The starting design is a 121-residue nanobody, and its target is the bacterial enzyme 6-carboxy-5,6,7,8-tetrahydropterin synthase. At the outset, the nanobody has no convincing modelled position on the target.

The target sequence is: MYSLRVEAEFAAAHSLTHFHGKCERLHGHNYRVRAWARGSSLGEGGMLLDFGILKSALREVVGIFDHSYLNDESAFAGDPSAERIARLVFERLEAKLSEAGADSSLLNAVEVYETPTSMARWERDGSALR

The starting nanobody is: QVQLVESGGGLVQAGGSLRLSCAASGRTGSIFVAGWFRQAPGKEREFVAVVLWKNGRADYAHSVKGRFTISRDNAKNTVYLQMNSLKPEDTAVYYCAVLARVREFKFQSYWGQGTQVTVSS

Predicted starting complex, target first:
């Protein structure tokens, strides 16, 4: 199996809200986002998937969040957790790859780092990858 | 590394208006978000409004929507809060805050000392 990884960053803010005893705090992260493609067959130029296509698609998807206040993003059905960001990025990246004419089934996972040591991952169901 | 000074507070009659200013100095090129919070006597500090420094997008607490407007002037490194249709329940110390990027994965909040707003009925 071949694996590819590309990476992009975005910075965003959110408020920590309280209803039961803690003050609201203004909070922010530099998010690091990694997208993984996996497959066993190489195509044109000996590539599983063009790094340029994958990286450009990832930058476009996360660019919507860059310098934003995530509490306003309606696509989250709640607080904009790293878990929810990872899933949303995966879904949008899958669509972007299809639009670019790439094989979106090669997209394997998205990882979102809130800090260098704290990461959430959304990954393709193994039964779907067959 | 960012210092904040609020001004513009005072005493005002219900239904009146005030404009708060918050001047930022120091490493202001790292400011990501600016906002206003308030604390009434005996209560916890609460969110009022935020503005994104780069694009000017704003968000508001439900209790102030339609009455308060946050804005910023990047050239003057100043954030404003225009408060219209003031009510006695708006009485509080108003704090300016900024969120600044200090390193690749680190943001730091900085707070002003606050300015008193008193709304009499």
């Amino acid at each position: 199996m071949y694996s590819l990884r590309v990476e992009a960053e975005f910075a965003a803010a959110h408020s920590l809200t309280h209803f039961h005893g803690k003050c609201e705090r203004l909070h922010g992260h530099n998010y690091r986002v990694r997208a993984w493609a996996r497959g066993s067959s190489l195509g044109e130029g000996g590539m599983l998937l063009d790094f340029g296509i994958l990286k450009s698609a990832l930058r476009e998807v996360v660019g919507i969040f860059d310098h934003s206040y995530l509490n306003d993003e309606s696509a989250f059905a709640g607080d904009p957790s790293a878990e929810r960001i990872a899933r949303l990025v995966f879904e949008r990246l899958e669509a972007k790859l299809s639009e670019a004419g790439a094989d979106s089934s090669l997209l394997n996972a998205v990882e979102v780092y809130e800090t260098p040591t704290s990461m959430a991952r959304w990954e393709r169901d193994g039964s779907a990858l067959r | 590394q960012v210092q904040l000074v609020e001004s513009g507070g005072g005493l005002v009659q219900a239904g009146g208006s005030l404009r708060l200013s918050c001047a930022a100095s120091g490493r202001t090129g790292s400011i990501f978000v600016a906002g206003w919070f308030r604390q009434a006597p005996g209560k916890e500090r609460e969110f009022v409004a935020v503005v994104l420094w780069k694009n000017g997008r704003a968000d508001y607490a439900h209790s102030v929507k339609g009455r308060f407007t946050i804005s910023r002037d990047n050239a003057k490194n100043t954030v404003y809060l225009q408060m219209n249709s003031l009510k006695p329940e708006d009485t509080a110390v108003y704090y300016c805050a900024v969120l600044a990027r200090v390193r690749e994965f680190k943001f730091q909040s900085y707070w002003g000392q606050g300015t008193q707003v008193t709304v009499s009925s």

Every structure and binding outcome here comes from prediction, and none from measurement. Residues are numbered sequentially along each chain, without an antibody numbering scheme. All mutations are in the nanobody, and each mutant is built on and compared with the baseline, the best design so far.

What does F105I/S109E do in CDR3? Computed binding stays about level. An aromatic ring becomes a branched aliphatic side chain and a small hydroxyl group gives way to an acid, but the nanobody finds no reliable position either way. The start remains the baseline.

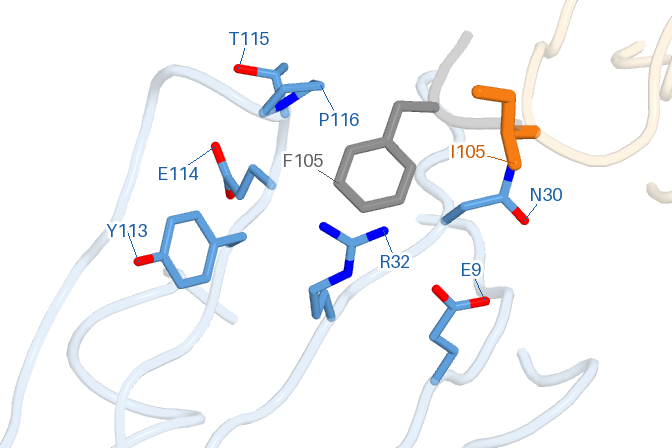
F105I near target E9, N30, R32 and Y113 to P116, with the old side chain gray, the new one orange and target residues blue. Throughout, dashed lines are the polar contacts of just the one model drawn; some don't hold up in repeat predictions, and the text doesn't count them.

How about L52G/K54R, in CDR2? Again, computed binding hardly moves. Glycine removes a hydrophobic side chain, while arginine keeps the positive charge. With no settled interface, there are no contacts to compare, and neither mutation is kept.

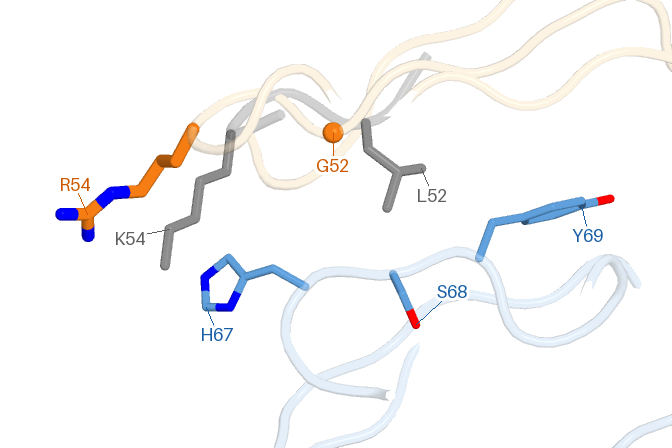
L52G/K54R with target H67, S68 and Y69.

What follows from V50R/F107L? Computed binding goes down. The pair puts a long, charged side chain into CDR2 and takes a ring out of CDR3. Neither design is placed with confidence, so contacts cannot explain the loss, and the baseline stands.

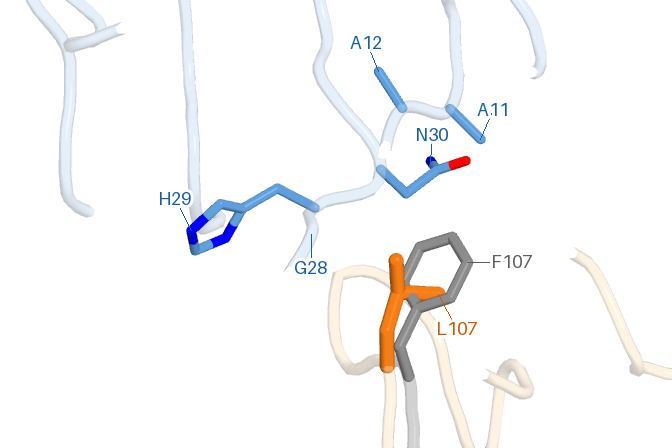
F107L with target A11, A12, G28, H29 and N30.

And if we make F32I/R101E? This lowers computed binding too. CDR1 loses an aromatic side chain and a CDR3 charge flips from positive to negative. There is still no dependable interface to tell us which matters, and both are discarded.

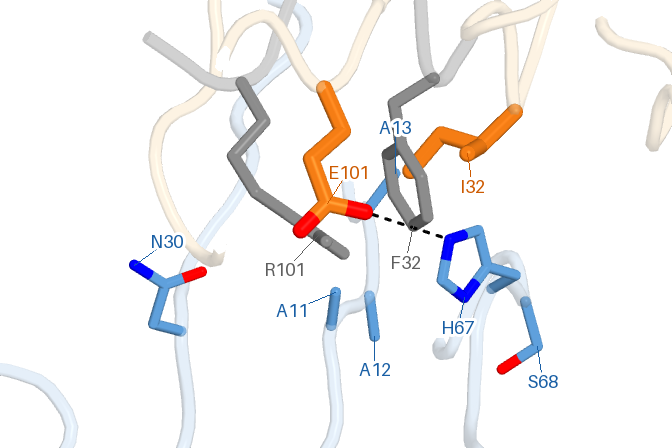
F32I/R101E with target A11 to A13, N30, H67 and S68.

What happens with E104K/F105W, two neighbours in CDR3? Computed binding goes up, and a definite interface appears. The nanobody's K104 forms a salt bridge with target E9 and lies against N30, although it also sits near the like-charged target R32. W105 spreads across target N30, R32, E114, T115 and P116.

Plausibly, lysine suits a spot where glutamate would face another acid, and tryptophan covers this mostly strand-built surface better than a smaller side chain can. Since the two arrive together, neither gets the credit alone. This mutant becomes the baseline.

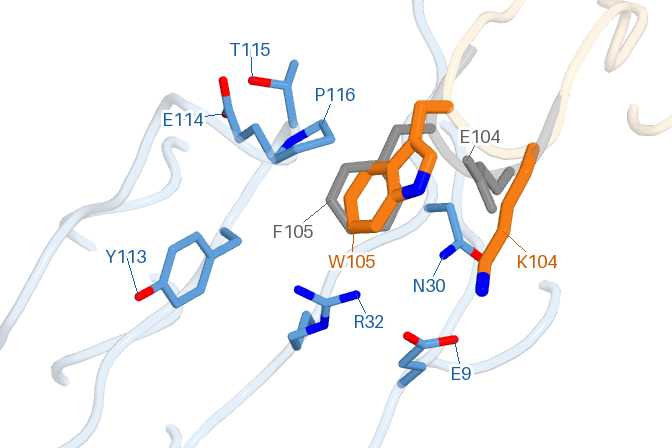
E104K/F105W with target E9, N30, R32 and Y113 to P116.

Now what does L52F do by itself in CDR2? Up goes computed binding. Leucine rests against H67 and S68 in a target loop; phenylalanine keeps both and also reaches target A13 and Y69. The broader, flat side chain probably fills this partly aromatic patch more completely.

The surroundings adjust as well. Nanobody R57 meets target S68, D59 hydrogen-bonds to the backbone of target Y69, and the K104 backbone bonds to target N30. In exchange, nanobody F32 leaves target A13, E44 loses its bond to the backbone of target C23, and D59 no longer lies against target D72. F52 is carried forward.

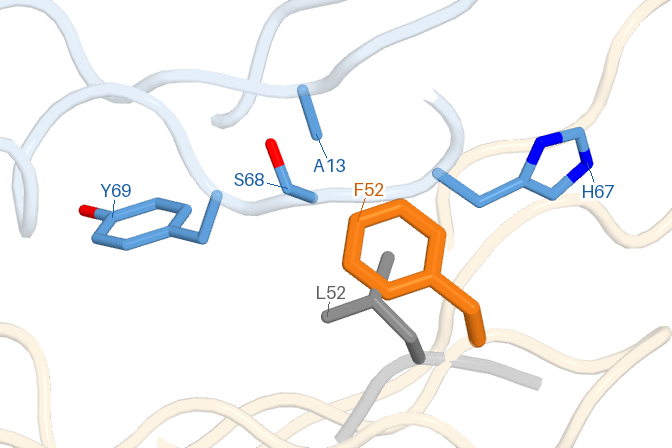
L52F with target A13, H67, S68 and Y69.

What of N55D, further along CDR2? Computed binding drops. Asparagine only grazes target H67, and aspartate makes no lasting contact. So small a difference hardly explains the result, though the new charge might disturb the nanobody's loop. The baseline keeps N55.

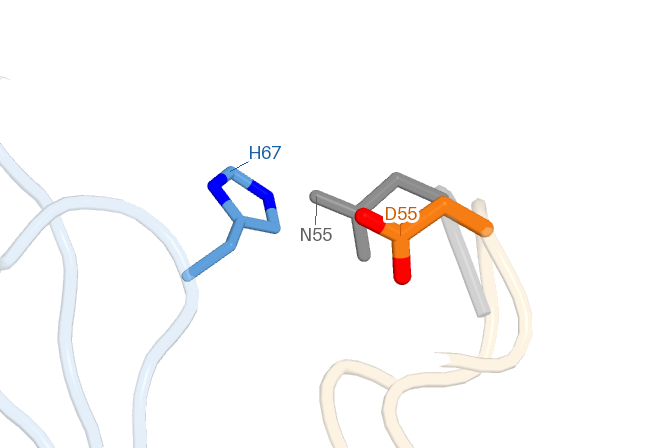
N55D with target H67.

Where does D59S/S109D take us? Computed binding rises. In CDR2, D59 bonds to the backbone of target Y69 but sits close to another acid, target D72. Serine gives up that backbone bond, stays against Y69 and hydrogen-bonds to D72. In CDR3, S109 only brushes target L26, whereas aspartate lies against it and forms a salt bridge with target R25.

In effect, an acid leaves a negative neighbourhood and another appears beside a positive charge. Either change, or both, could account for the gain, and both join the baseline.

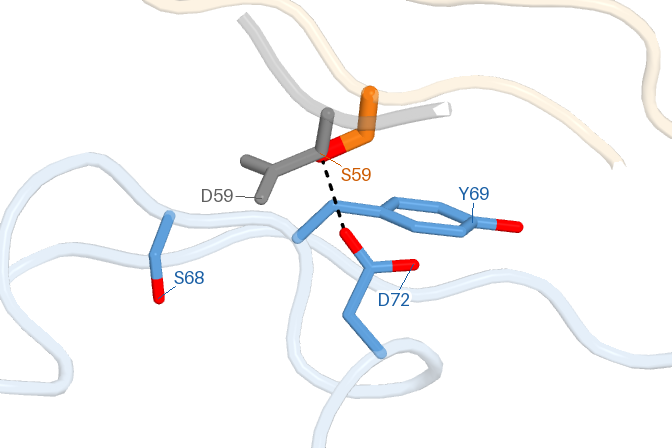
D59S with target S68, Y69 and D72.

How does F52H/F107T fare? Computed binding goes down sharply, and the nanobody loses its defined position. In the baseline, F52 covers target A13 and H67 to Y69, while F107 lies along target G28, H29 and N30. Histidine is smaller and more polar, and threonine has no ring at all. Weakening two hydrophobic contacts at once is a likely cause, and the pair is dropped.

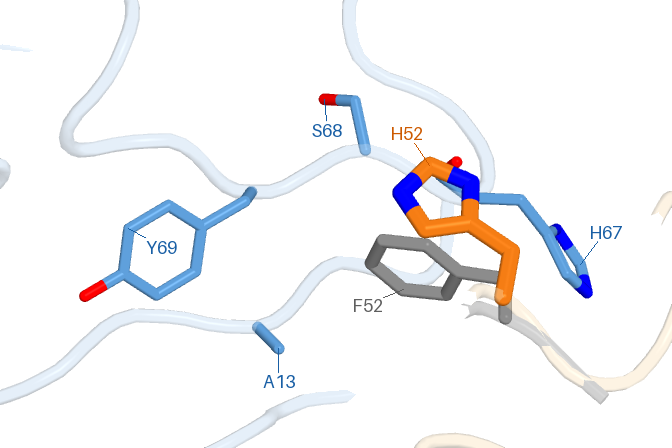
F52H, laid onto the earlier design's pose, with target A13, H67, S68 and Y69.

What about V98I, at the base of CDR3? Computed binding is essentially unchanged. Valine and isoleucine both just skim target L26, so the extra carbon seems to find nothing more to touch. V98 stays.

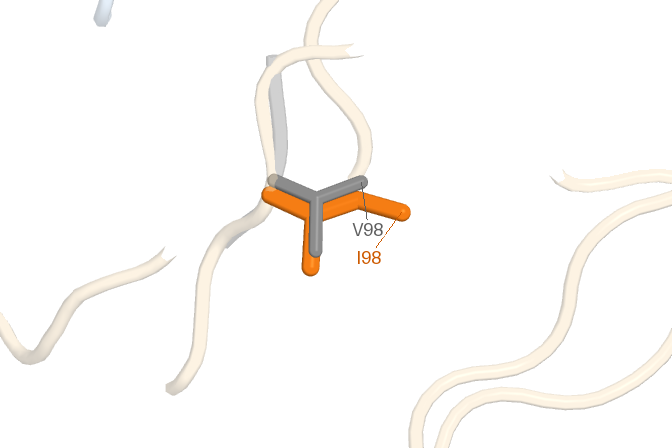
V98I, with no target residue close enough to be drawn.

What comes of F52P/F107M? The result is a fall in computed binding, though the interface survives. Of the patch that F52 covers, proline retains only target H67. Methionine still reaches target G28 and H29 but misses N30. Nanobody V33 and L99 pick up target A13, while R45 loses target C23. These hydrophobic replacements apparently cover less than the rings do, although their separate costs are unknown. Both phenylalanines remain.

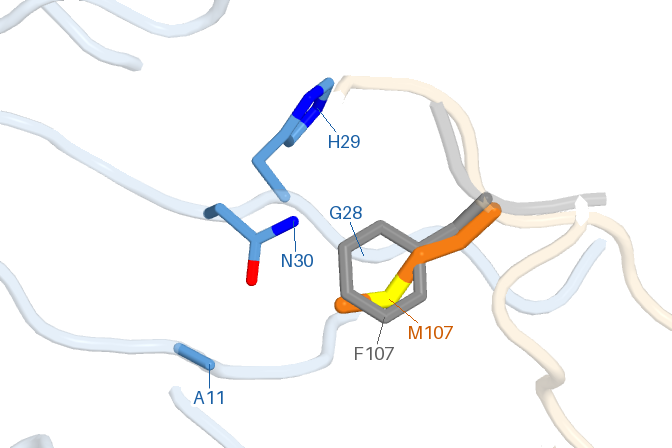
F107M with target A11, G28, H29 and N30.

And what does L99I/A100I bring to CDR3? Here computed binding goes up. Nanobody L99 contacts target L26 and H27, isoleucine keeps only L26, and position 100 has no stable target contact before or after. The mutated residues' own contacts therefore do not explain the gain.

Elsewhere, nanobody V50 meets target L26, K54 meets target H67, and R57 hydrogen-bonds to the backbone of target I64, while D109 slips off target L26. Perhaps the branched side chains reshape CDR3 and let the whole nanobody sit a little differently. This is the new baseline.

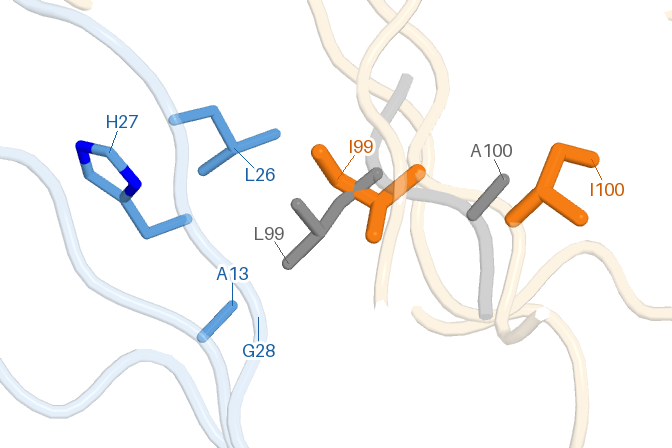
L99I/A100I with target A13, L26, H27 and G28.

What is the effect of F32I/S59V? Computed binding falls steeply, and no reliable placement remains. The baseline's F32 rests on target A11, A12 and H67, and its S59 lies against target Y69 and bonds to D72. Isoleucine lacks the flat face of the ring, and the valine side chain cannot hydrogen-bond. F32I has now appeared in two losing mutants, but never alone, so the cause stays uncertain. Neither mutation is kept.

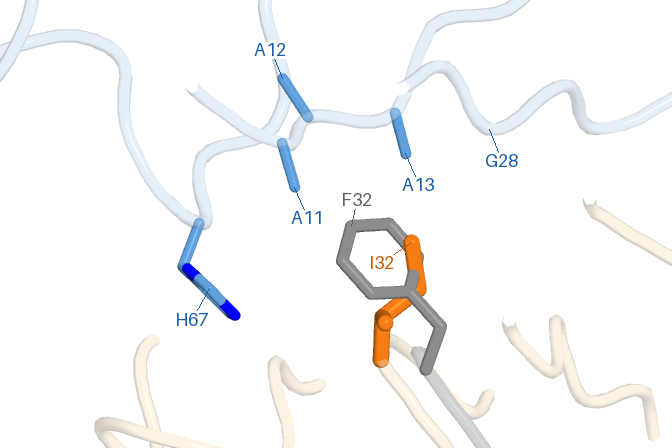
F32I with target A11 to A13, G28 and H67.

How does the design respond to F52Q/K104L? Computed binding declines. Glutamine keeps target H67 and S68 but loses A13 and Y69. Leucine still touches target N30 and escapes the like charge of R32, but it gives up the salt bridge to E9.

Nanobody F32 and V33 reach target A13, and F32 also gains target G28. Against that, R57 loses target I64 and S68, and R101 loses its hydrogen bond to target N30. The lost ring and the lost salt bridge may both contribute, and the baseline is retained.

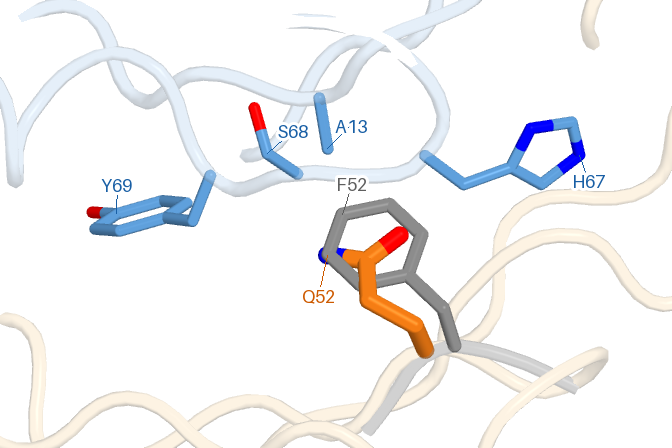
F52Q with target A13, H67, S68 and Y69.

What does S59Q/K104L give? Computed binding goes down by a wide margin. Glutamine keeps serine's contacts with target Y69 and D72, and adds target S68 and a bond to the Y69 backbone. L104 again lacks the salt bridge to target E9 and now scarcely reaches N30, while nanobody R57 loses its bond to target I64.

These contacts do not fully explain so large a drop. K104L is a suspect, being shared with the previous mutant, but the longer glutamine could also shift the fit. Extra contacts at one position do not guarantee a better design, and this mutant is set aside.

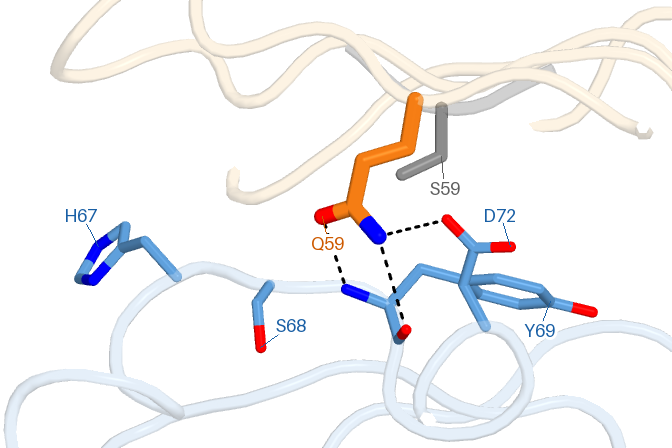
S59Q with target H67, S68, Y69 and D72.

The best design overall thus carries L52F/D59S/L99I/A100I/E104K/F105W/S109D. Its computed binding is far above that of the start, and its interface is predicted with confidence.

Its sequence is: QVQLVESGGGLVQAGGSLRLSCAASGRTGSIFVAGWFRQAPGKEREFVAVVFWKNGRASYAHSVKGRFTISRDNAKNTVYLQMNSLKPEDTAVYYCAVIIRVRKWKFQDYWGQGTQVTVSS

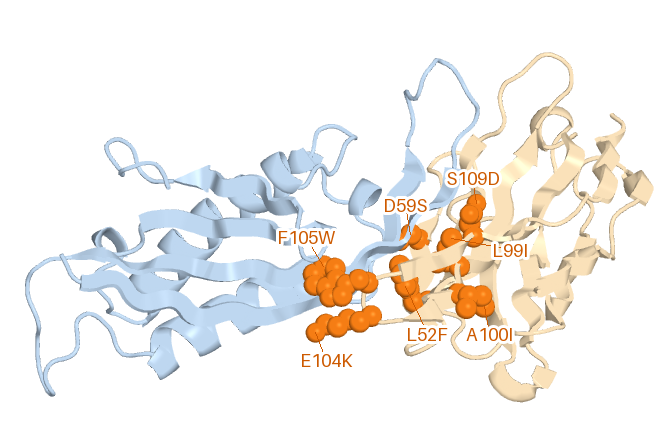
The whole final complex, with the target pale blue, the nanobody pale orange and side chains that differ from the start as orange spheres.

So what does this target want from a binder? The predictions favor aromatic side chains on several patches: nanobody F52 on target A13 and H67 to Y69, F32 on A11, A12 and H67, F107 on G28 to N30, and W105 on N30, R32 and Y113 to P116. Only F52 is supported by a mutation tested alone. Target L26 is met by hydrophobic side chains, from nanobody F37, V50 and I99, with I100 a possible indirect help. The framework also contributes R45 against target C23 and F47 against target Y69.

Around these, the predictions favor matched polar partners: a positive side chain at nanobody position 104 for target E9, an acid at 109 for target R25, and a small, neutral hydrogen-bond donor at 59 for target D72. Nanobody R57 and R101 add hydrogen bonds to the target's I64 backbone and N30.

They argue against an acid at nanobody position 55 and, less firmly because the mutations come in pairs, against replacing the phenylalanines at 32, 52 and 107, removing the positive charge at 104, or putting an acidic, greasy or longer side chain at 59.